The target was an NAD-dependent oxidoreductase from Streptococcus thermophilus.

Target sequence: MKLALLGTGMIVTEVLPVLTTIEDIELKAIMSTPQSLDKAETLAKQYGLTQATSDYEAILSNPDVDTIYVGTPNHTHYDYAKQALLAGKHVICERPFTLHLEEFEELIKLA

Starting binder sequence: MKHLVTIDLSPSDYPDSVSTVYRRPIEEIDEPEVILEYRDEDGEPYAEEVYFSKDEVLKLLEEKGNPAIIETEDGDRFAAFILELEN

In silico complex, binder last:
Amino acid sequence: MKLALLGTGMIVTEVLPVLTTIEDIELKAIMSTPQSLDKAETLAKQYGLTQATSDYEAILSNPDVDTIYVGTPNHTHYDYAKQALLAGKHVICERPFTLHLEEFEELIKLA
Amino acid sequence: MKHLVTIDLSPSDYPDSVSTVYRRPIEEIDEPEVILEYRDEDGEPYAEEVYFSKDEVLKLLEEKGNPAIIETEDGDRFAAFILELEN
Repeated sequence: MKLALLGTGMIVTEVLPVLTTIEDIELKAIMSTPQSLDKAETLAKQYGLTQATSDYEAILSNPDVDTIYVGTPNHTHYDYAKQALLAGKHVICERPFTLHLEEFEELIKLA
Repeated sequence: MKHLVTIDLSPSDYPDSVSTVYRRPIEEIDEPEVILEYRDEDGEPYAEEVYFSKDEVLKLLEEKGNPAIIETEDGDRFAAFILELEN
């Protein structure tokens, strides 16, 4: 799978070294807020990702990315997952998936 | 403390599937689980939970190192690994 990671927090930074050892995974991109873009660029250089950006649309429109890892704060999970599903991407999301049951049911219906 | 993490490596045959990352402190686990979601061609939601034996996963990690690959009877693949996290 051709993976883009959303977030630059502790969970993402701890998972990245392990993901590099899994042959099923091609690491392609990492996204951050504009304020953390320097950290995203550092991680991309460190782990050989071809893209570091603060523009989610750039990732969603990238045909070389098929899967989105949502590793951002919990309240952001619904919106990031929704946009990924609308763009025809697979989603791997840190728990909790959504804060409310209605959001979960909506996302299931979108895919 | 040490957390067991599992990640689904086998997205569904349908586009735009969802799975969740399993991540829990090892001492709190009775049984690890991953929620898989599938969508059929008619757009009806289809969800599935996948369960792993904690003892079997930990044994694989001890024998094969970090990470271990779990393959189910259906041919799905999961990565299991241990992370040292502050909480």

All structures here were computed, and the effect of each mutation was inferred from the predicted interface rather than measured.

The first step changed R to K at position 77, where the binder's arginine formed a salt bridge with the target's D24. Were the binder to take on this mutation, the predicted result would be essentially no change in binding. The lysine kept the salt bridge and lay against D24, so either positive side chain seemed to serve. The parent sequence, meaning the best design so far, stayed as it was.

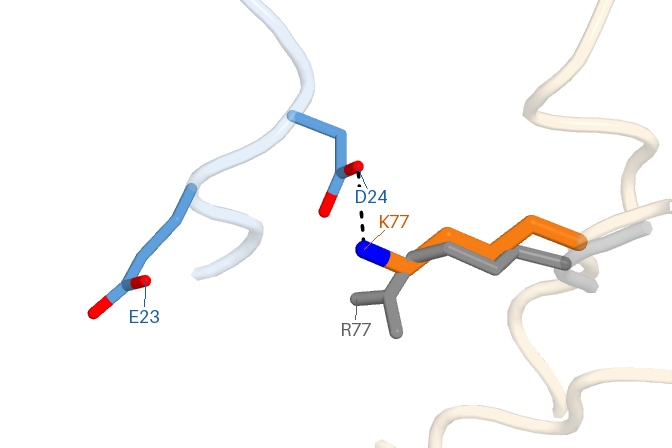
R to K at position 77 near the target's E23 and D24, with the old side chain in gray, the new one in orange and target residues in blue. The close-ups each come from a single predicted structure, whose polar contacts are dashed; the text counts only contacts that most of the models share.

Next came I to Y at position 7, in the binder's first strand, where the isoleucine rested on the target's I92. Relative to the parent sequence, the mutation made a far poorer predicted binder, and it was dropped. The variant could not be placed reliably on the target, leaving no contacts to interpret. A rigid ring with a polar tip may have been a bad fit for this aliphatic surface.

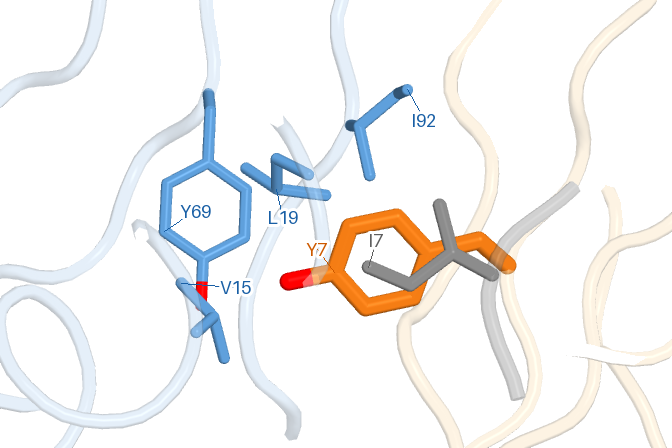
I to Y at position 7, with the target's V15, L19, Y69 and I92.

The following step paired T to I at position 20 with E to L at position 37. The threonine, in the second strand, had touched the target's F97, and the glutamate, in the fourth, its I108. Predicted binding strength for the double variant seemed higher than for the parent sequence, and both mutations were carried forward. I20 now lay along the target's R95, and L37 settled among its L99, L101 and F104. The binder's V18 also traded the target's F97 for F104, and its V21 gained a backbone hydrogen bond with R95. Replacing a charge with leucine made chemical sense on so hydrophobic a patch, but neither mutation was tested alone, so the credit belonged to the pair.

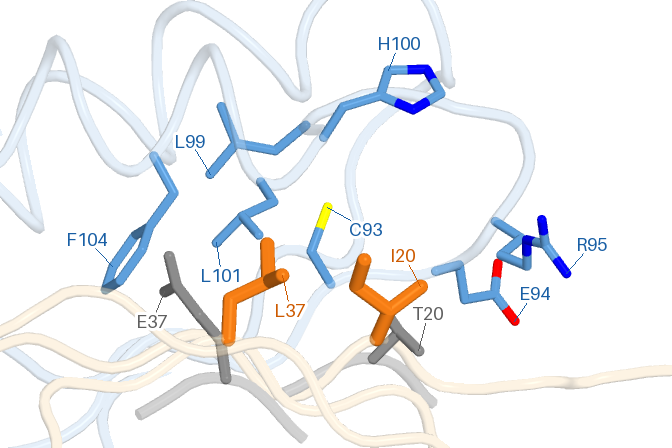
T to I at position 20 and E to L at position 37, with the target's R95, L99, L101 and F104 among the residues drawn.

Position 45, in the fifth strand, then went from P to A. The proline had sat against the target's helix at F104, E105 and I108. With alanine in place, predicted binding rose, and the variant became the parent sequence. A45 kept F104 and E105 but let go of I108, while the binder's I20 picked up the target's T98. Those contacts hardly explained the gain. Possibly the strand benefited from losing proline, which restricts the backbone and has no amide hydrogen to donate.

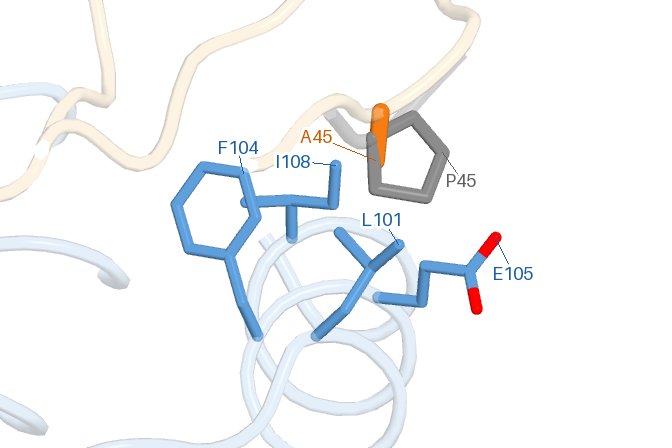
P to A at position 45, with the target's L101, F104, E105 and I108.

The next mutation was D to K at position 13, a loop residue with no consistent contact with the target. With lysine in place, the target was predicted to be engaged better than by the parent sequence, and the change was kept. The lysine made no lasting contact either, although the binder's P11 gained a backbone hydrogen bond with the target's H90, and its V18 met the target's V91. Any benefit was presumably indirect, through loop shape or overall charge.

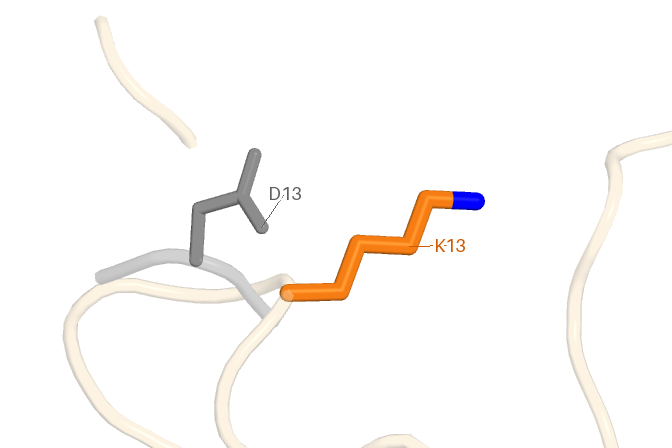
D to K at position 13, with no target residue near enough to be drawn.

S to A at position 19 altered a residue whose backbone hydrogen bonded with that of the target's V91 and C93, joining the binder's second strand to a target strand. Were the binder to adopt it, the expected result would be a large loss of binding, so the serine stayed. No trustworthy bound arrangement emerged. Alanine can make the same backbone bonds, so the contacts did not account for this, though they left room for a role of the serine side chain itself.

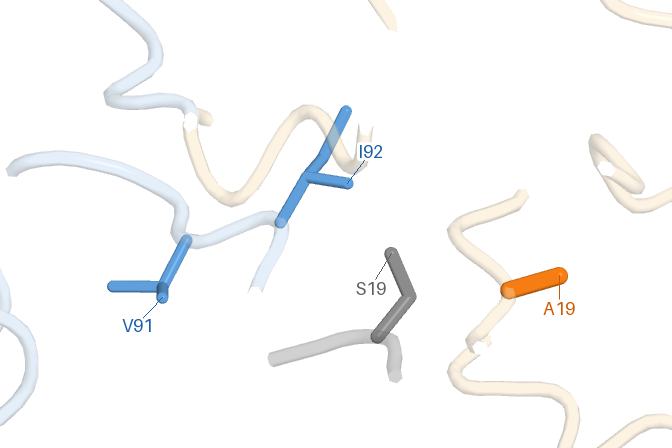
S to A at position 19, laid onto the earlier design's pose, with the target's V91 and I92.

Then came P to A at position 67, where the loop proline leaned on the target's V18 and I22. Relative to the parent sequence, this made a roughly equivalent predicted binder, and it was not taken up. The alanine held on to I22 and lost V18, suggesting that the proline's extra reach contributed little.

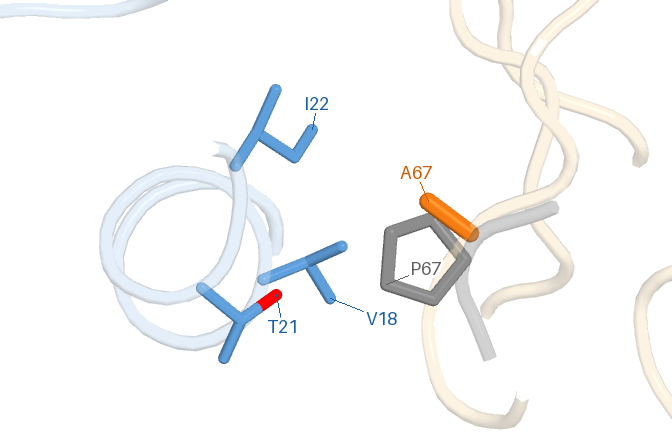
P to A at position 67, with the target's V18, T21 and I22.

The run returned to position 37 with L to F, replacing the leucine nestled among the target's L99, L101 and F104. Predicted binding strength for this variant seemed lower than for the parent sequence, and leucine was retained. The ring kept those neighbors and added the target's H100, so touching more did not mean fitting better. Leucine's shape may simply have suited the patch in this setting.

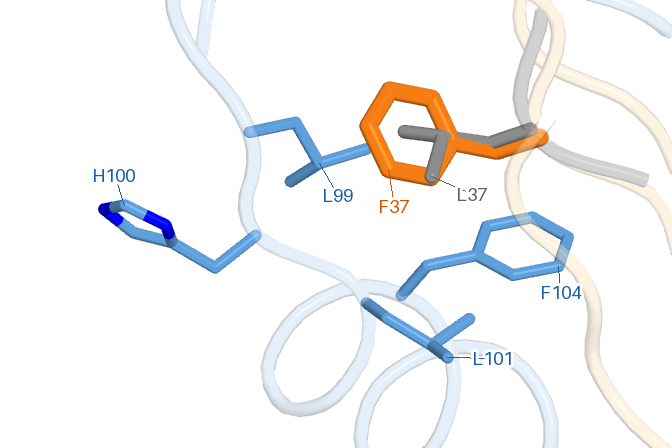
L to F at position 37, with the target's L99, H100, L101 and F104.

Another step combined Y to P at position 22 with A to E at position 47. The tyrosine had no persistent target contact, while the alanine touched the target's L101. With both in place, predicted binding fell, and neither was kept. P22 only grazed the target's R95, and E47 remained against L101. A proline in the third strand and a charge beside a leucine were both plausible costs, but they could not be separated.

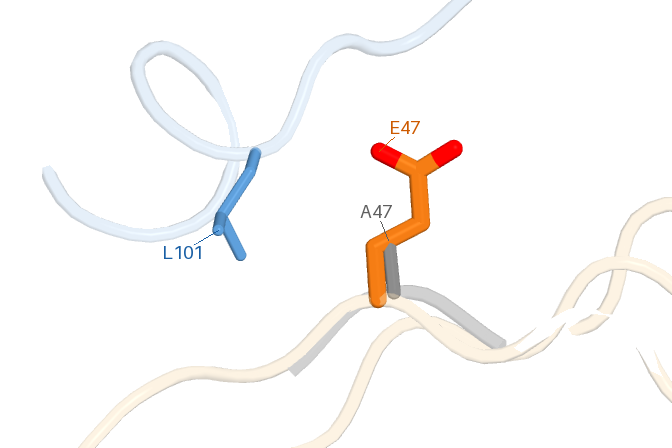
A to E at position 47, with the target's L101.

At position 79, in the seventh strand, A was changed to E. The alanine had just brushed the target's I22. With glutamate in place, the target was predicted to be engaged far worse than by the parent sequence, which was left unchanged. The complex had no dependable predicted geometry. Most likely a longer, charged side chain could not be accommodated so close to a hydrophobic surface.

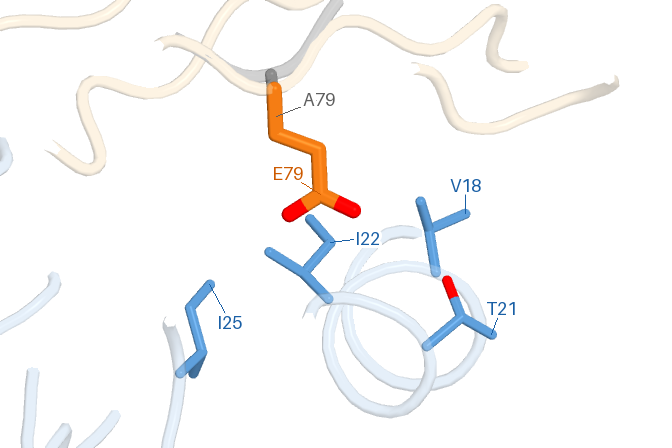
A to E at position 79, laid onto the earlier design's pose, with the target's V18, T21, I22 and I25.

R to Y at position 39 replaced a fourth-strand arginine that lay across the target's I108. Were the binder to take this on, the predicted result would be a large loss of binding, and it was discarded. The tyrosine hydrogen bonded to the backbone of the target's I108 and K109 and touched both, along with A111. Meanwhile the binder's P11 lost its hydrogen bond to H90, its D16 left I108 and its A45 left F104. The ring seemed to gain its local contacts by unsettling the wider interface.

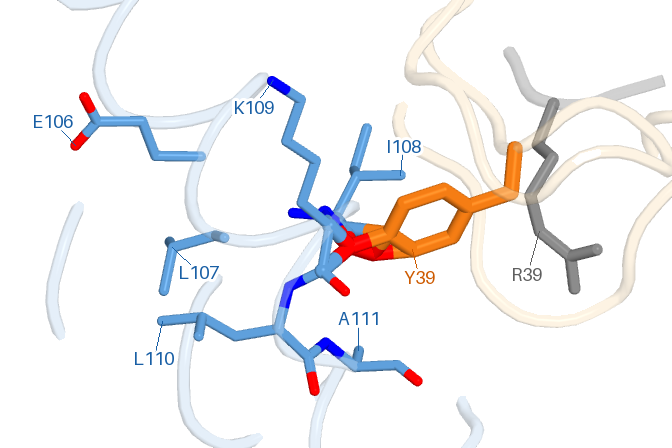
R to Y at position 39, with the target's E106 through A111.

The next step joined P to Y at position 11 with S to Y at position 19. The loop proline had touched the target's M1 and H90, with a backbone hydrogen bond to the latter, and the serine was paired with V91 and C93. Relative to the parent sequence, the pair made a poorer predicted binder and was set aside. Y11 left H90, staying on M1 and hydrogen bonding to the backbone of the target's M1 and K2. Y19 preserved the strand pairing and lay over the target's H90 and I92. Losing either the proline's hold on H90 or the serine could have been responsible.

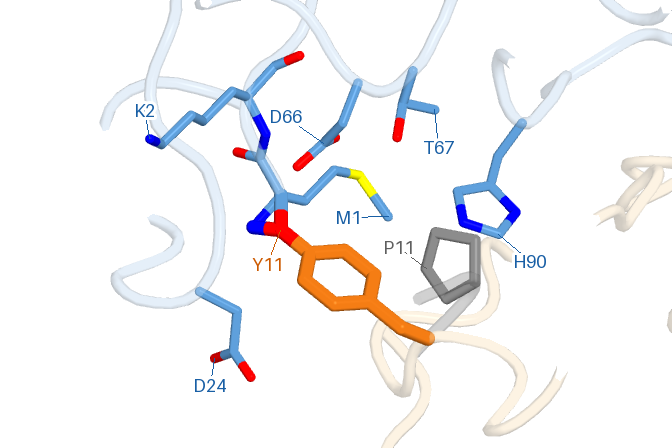
P to Y at position 11, with the target's M1, K2 and H90 among the residues drawn.

S to M at position 19 then changed that strand-pairing serine on its own. Predicted binding strength seemed far lower than for the parent sequence, and serine again remained. As with alanine, no convincing complex was found. Size alone could not explain this, since alanine was smaller and the tyrosine variant had still docked. All three lacked serine's short, hydroxyl-bearing side chain, though why that should matter was unclear.

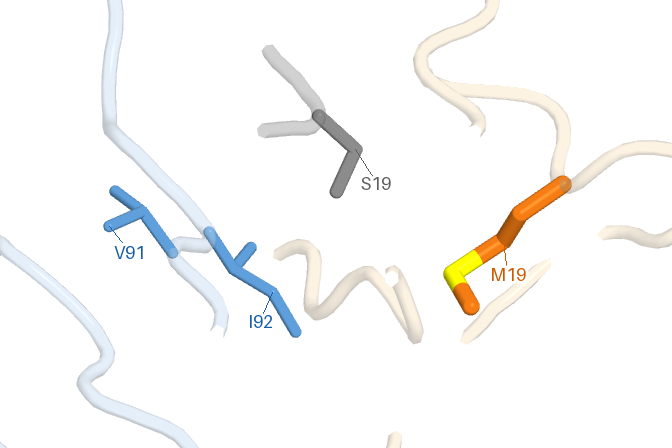
S to M at position 19, laid onto the earlier design's pose, with the target's V91 and I92.

Next door, V to W at position 18 replaced a valine tucked against the target's L85, V91 and F104. With tryptophan in place, predicted binding fell steeply, and the valine was kept. The indole touched only L85, while the binder's P11 lost its hydrogen bond to H90 and its L37 came away from L101. The pocket was probably too small for it, forcing the binder to shift.

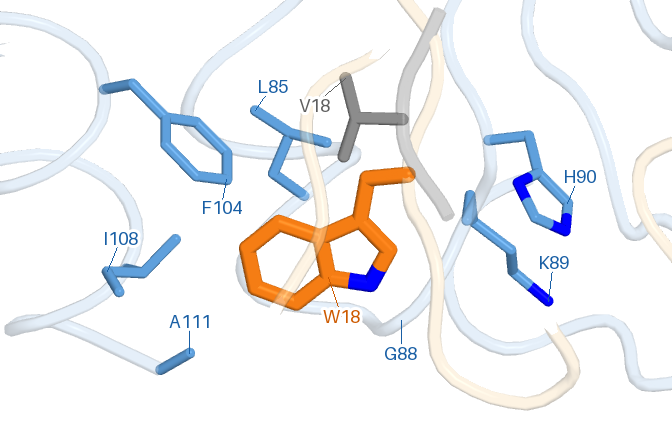
V to W at position 18, with the old binder laid onto the new pose and the target's L85, H90, F104 and I108 among the residues drawn.

V to P at position 21 was then tried together with L to F at position 37. The valine, just past the second strand, had paired its backbone with the target's C93 and touched E94, while the leucine sat on L99, L101 and F104. With both in place, the target was predicted to be engaged about as well as by the parent sequence, which stood. P21 gave up the C93 pairing but touched the target's I92 and E94 and made a backbone hydrogen bond with R95. F37 kept the leucine's neighbors. Since phenylalanine alone had been unfavorable, the proline may have offset its cost.

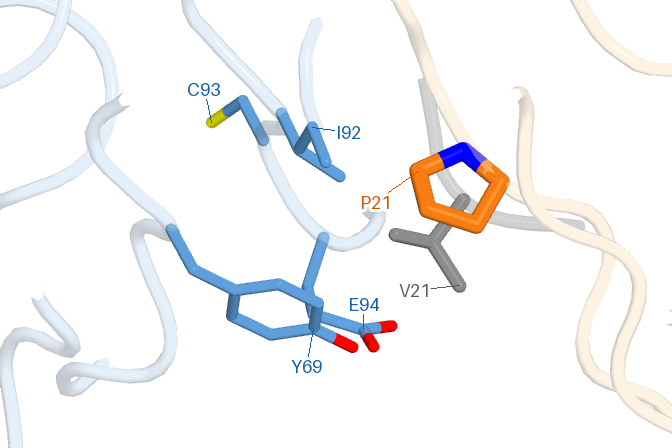
V to P at position 21, with the target's Y69, I92, C93 and E94.

V to K at position 21 changed the same valine beside the target's C93 and E94. Were the binder to carry it, the expected result would be a loss of binding, so it was not adopted. The lysine kept the C93 pairing, touched the target's I92, hydrogen bonded to Y69 and formed a salt bridge with E94. Attractive as that looked, it may not have repaid the cost of ordering and desolvating a long charged side chain where compact, nonpolar ones had served.

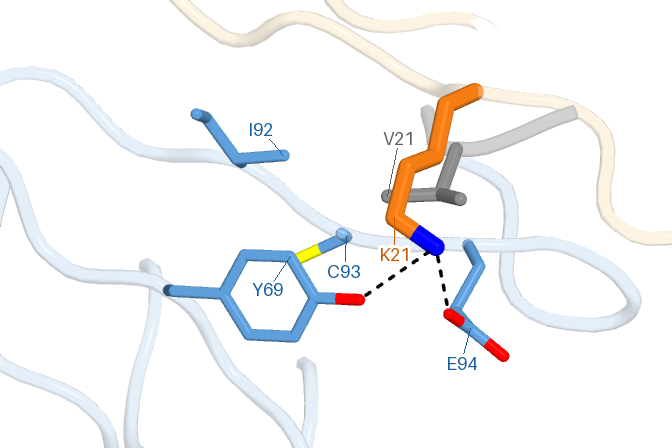
V to K at position 21, with the target's Y69, I92, C93 and E94.

Position 7 was revisited with I to M, the isoleucine by now making only glancing contact with the target's L19 and I92. Relative to the parent sequence, methionine made a better predicted binder, and it was kept. M7 packed against both residues, while the binder's L9 gained the target's M1 and its V21 a backbone hydrogen bond with R95. A slender, flexible side chain apparently reached a surface that isoleucine fell short of and tyrosine had not suited.

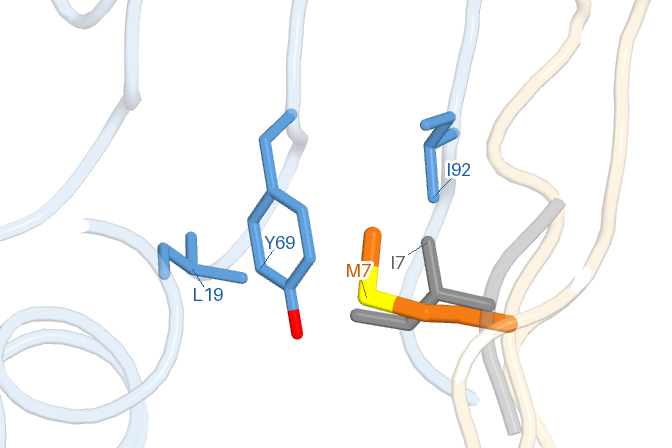
I to M at position 7, with the target's L19, Y69 and I92.

That variant was the best of the run, carrying M7, K13, I20, L37 and A45. Its interface was modelled with confidence, and its predicted binding was far better than that of the starting design.

Final binder sequence: MKHLVTMDLSPSKYPDSVSIVYRRPIEEIDEPEVILLYRDEDGEAYAEEVYFSKDEVLKLLEEKGNPAIIETEDGDRFAAFILELEN

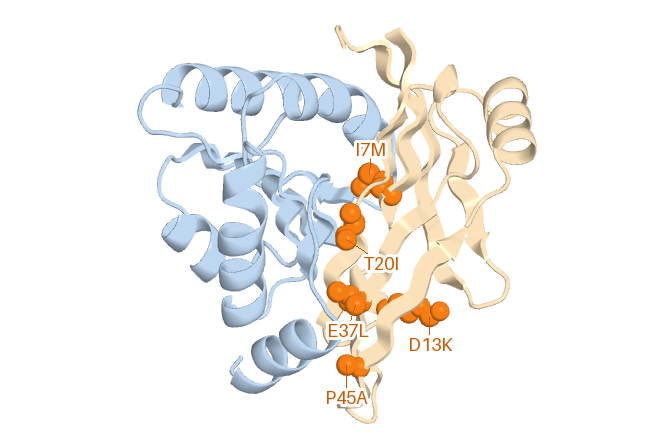
The final complex, with the target in pale blue, the binder in pale orange and the side chains that differ from the start as orange spheres.

Taken together, the predictions favored a binder whose S17, S19 and V21 paired their backbones with the target's strand at V91 and C93, with serine preferred at 19 and a compact nonpolar residue at 21. Around that pairing they favored closely fitted hydrophobic side chains: valine at 18 against the target's L85, V91 and F104, methionine at 7 against L19 and I92, and leucine at 37 against L99, L101 and F104, introduced together with isoleucine at 20. Alanine suited positions 45 and 79, arginine suited 39, and lysine was preferred to aspartate at 13. Either arginine or lysine at 77 satisfied the target's D24, and position 67 tolerated alanine. The changes to avoid were large aromatic rings at 7, 18 and 39, lysine at 21, glutamate at 79 and replacement of S19. New contacts, even a salt bridge, did not by themselves improve predicted binding.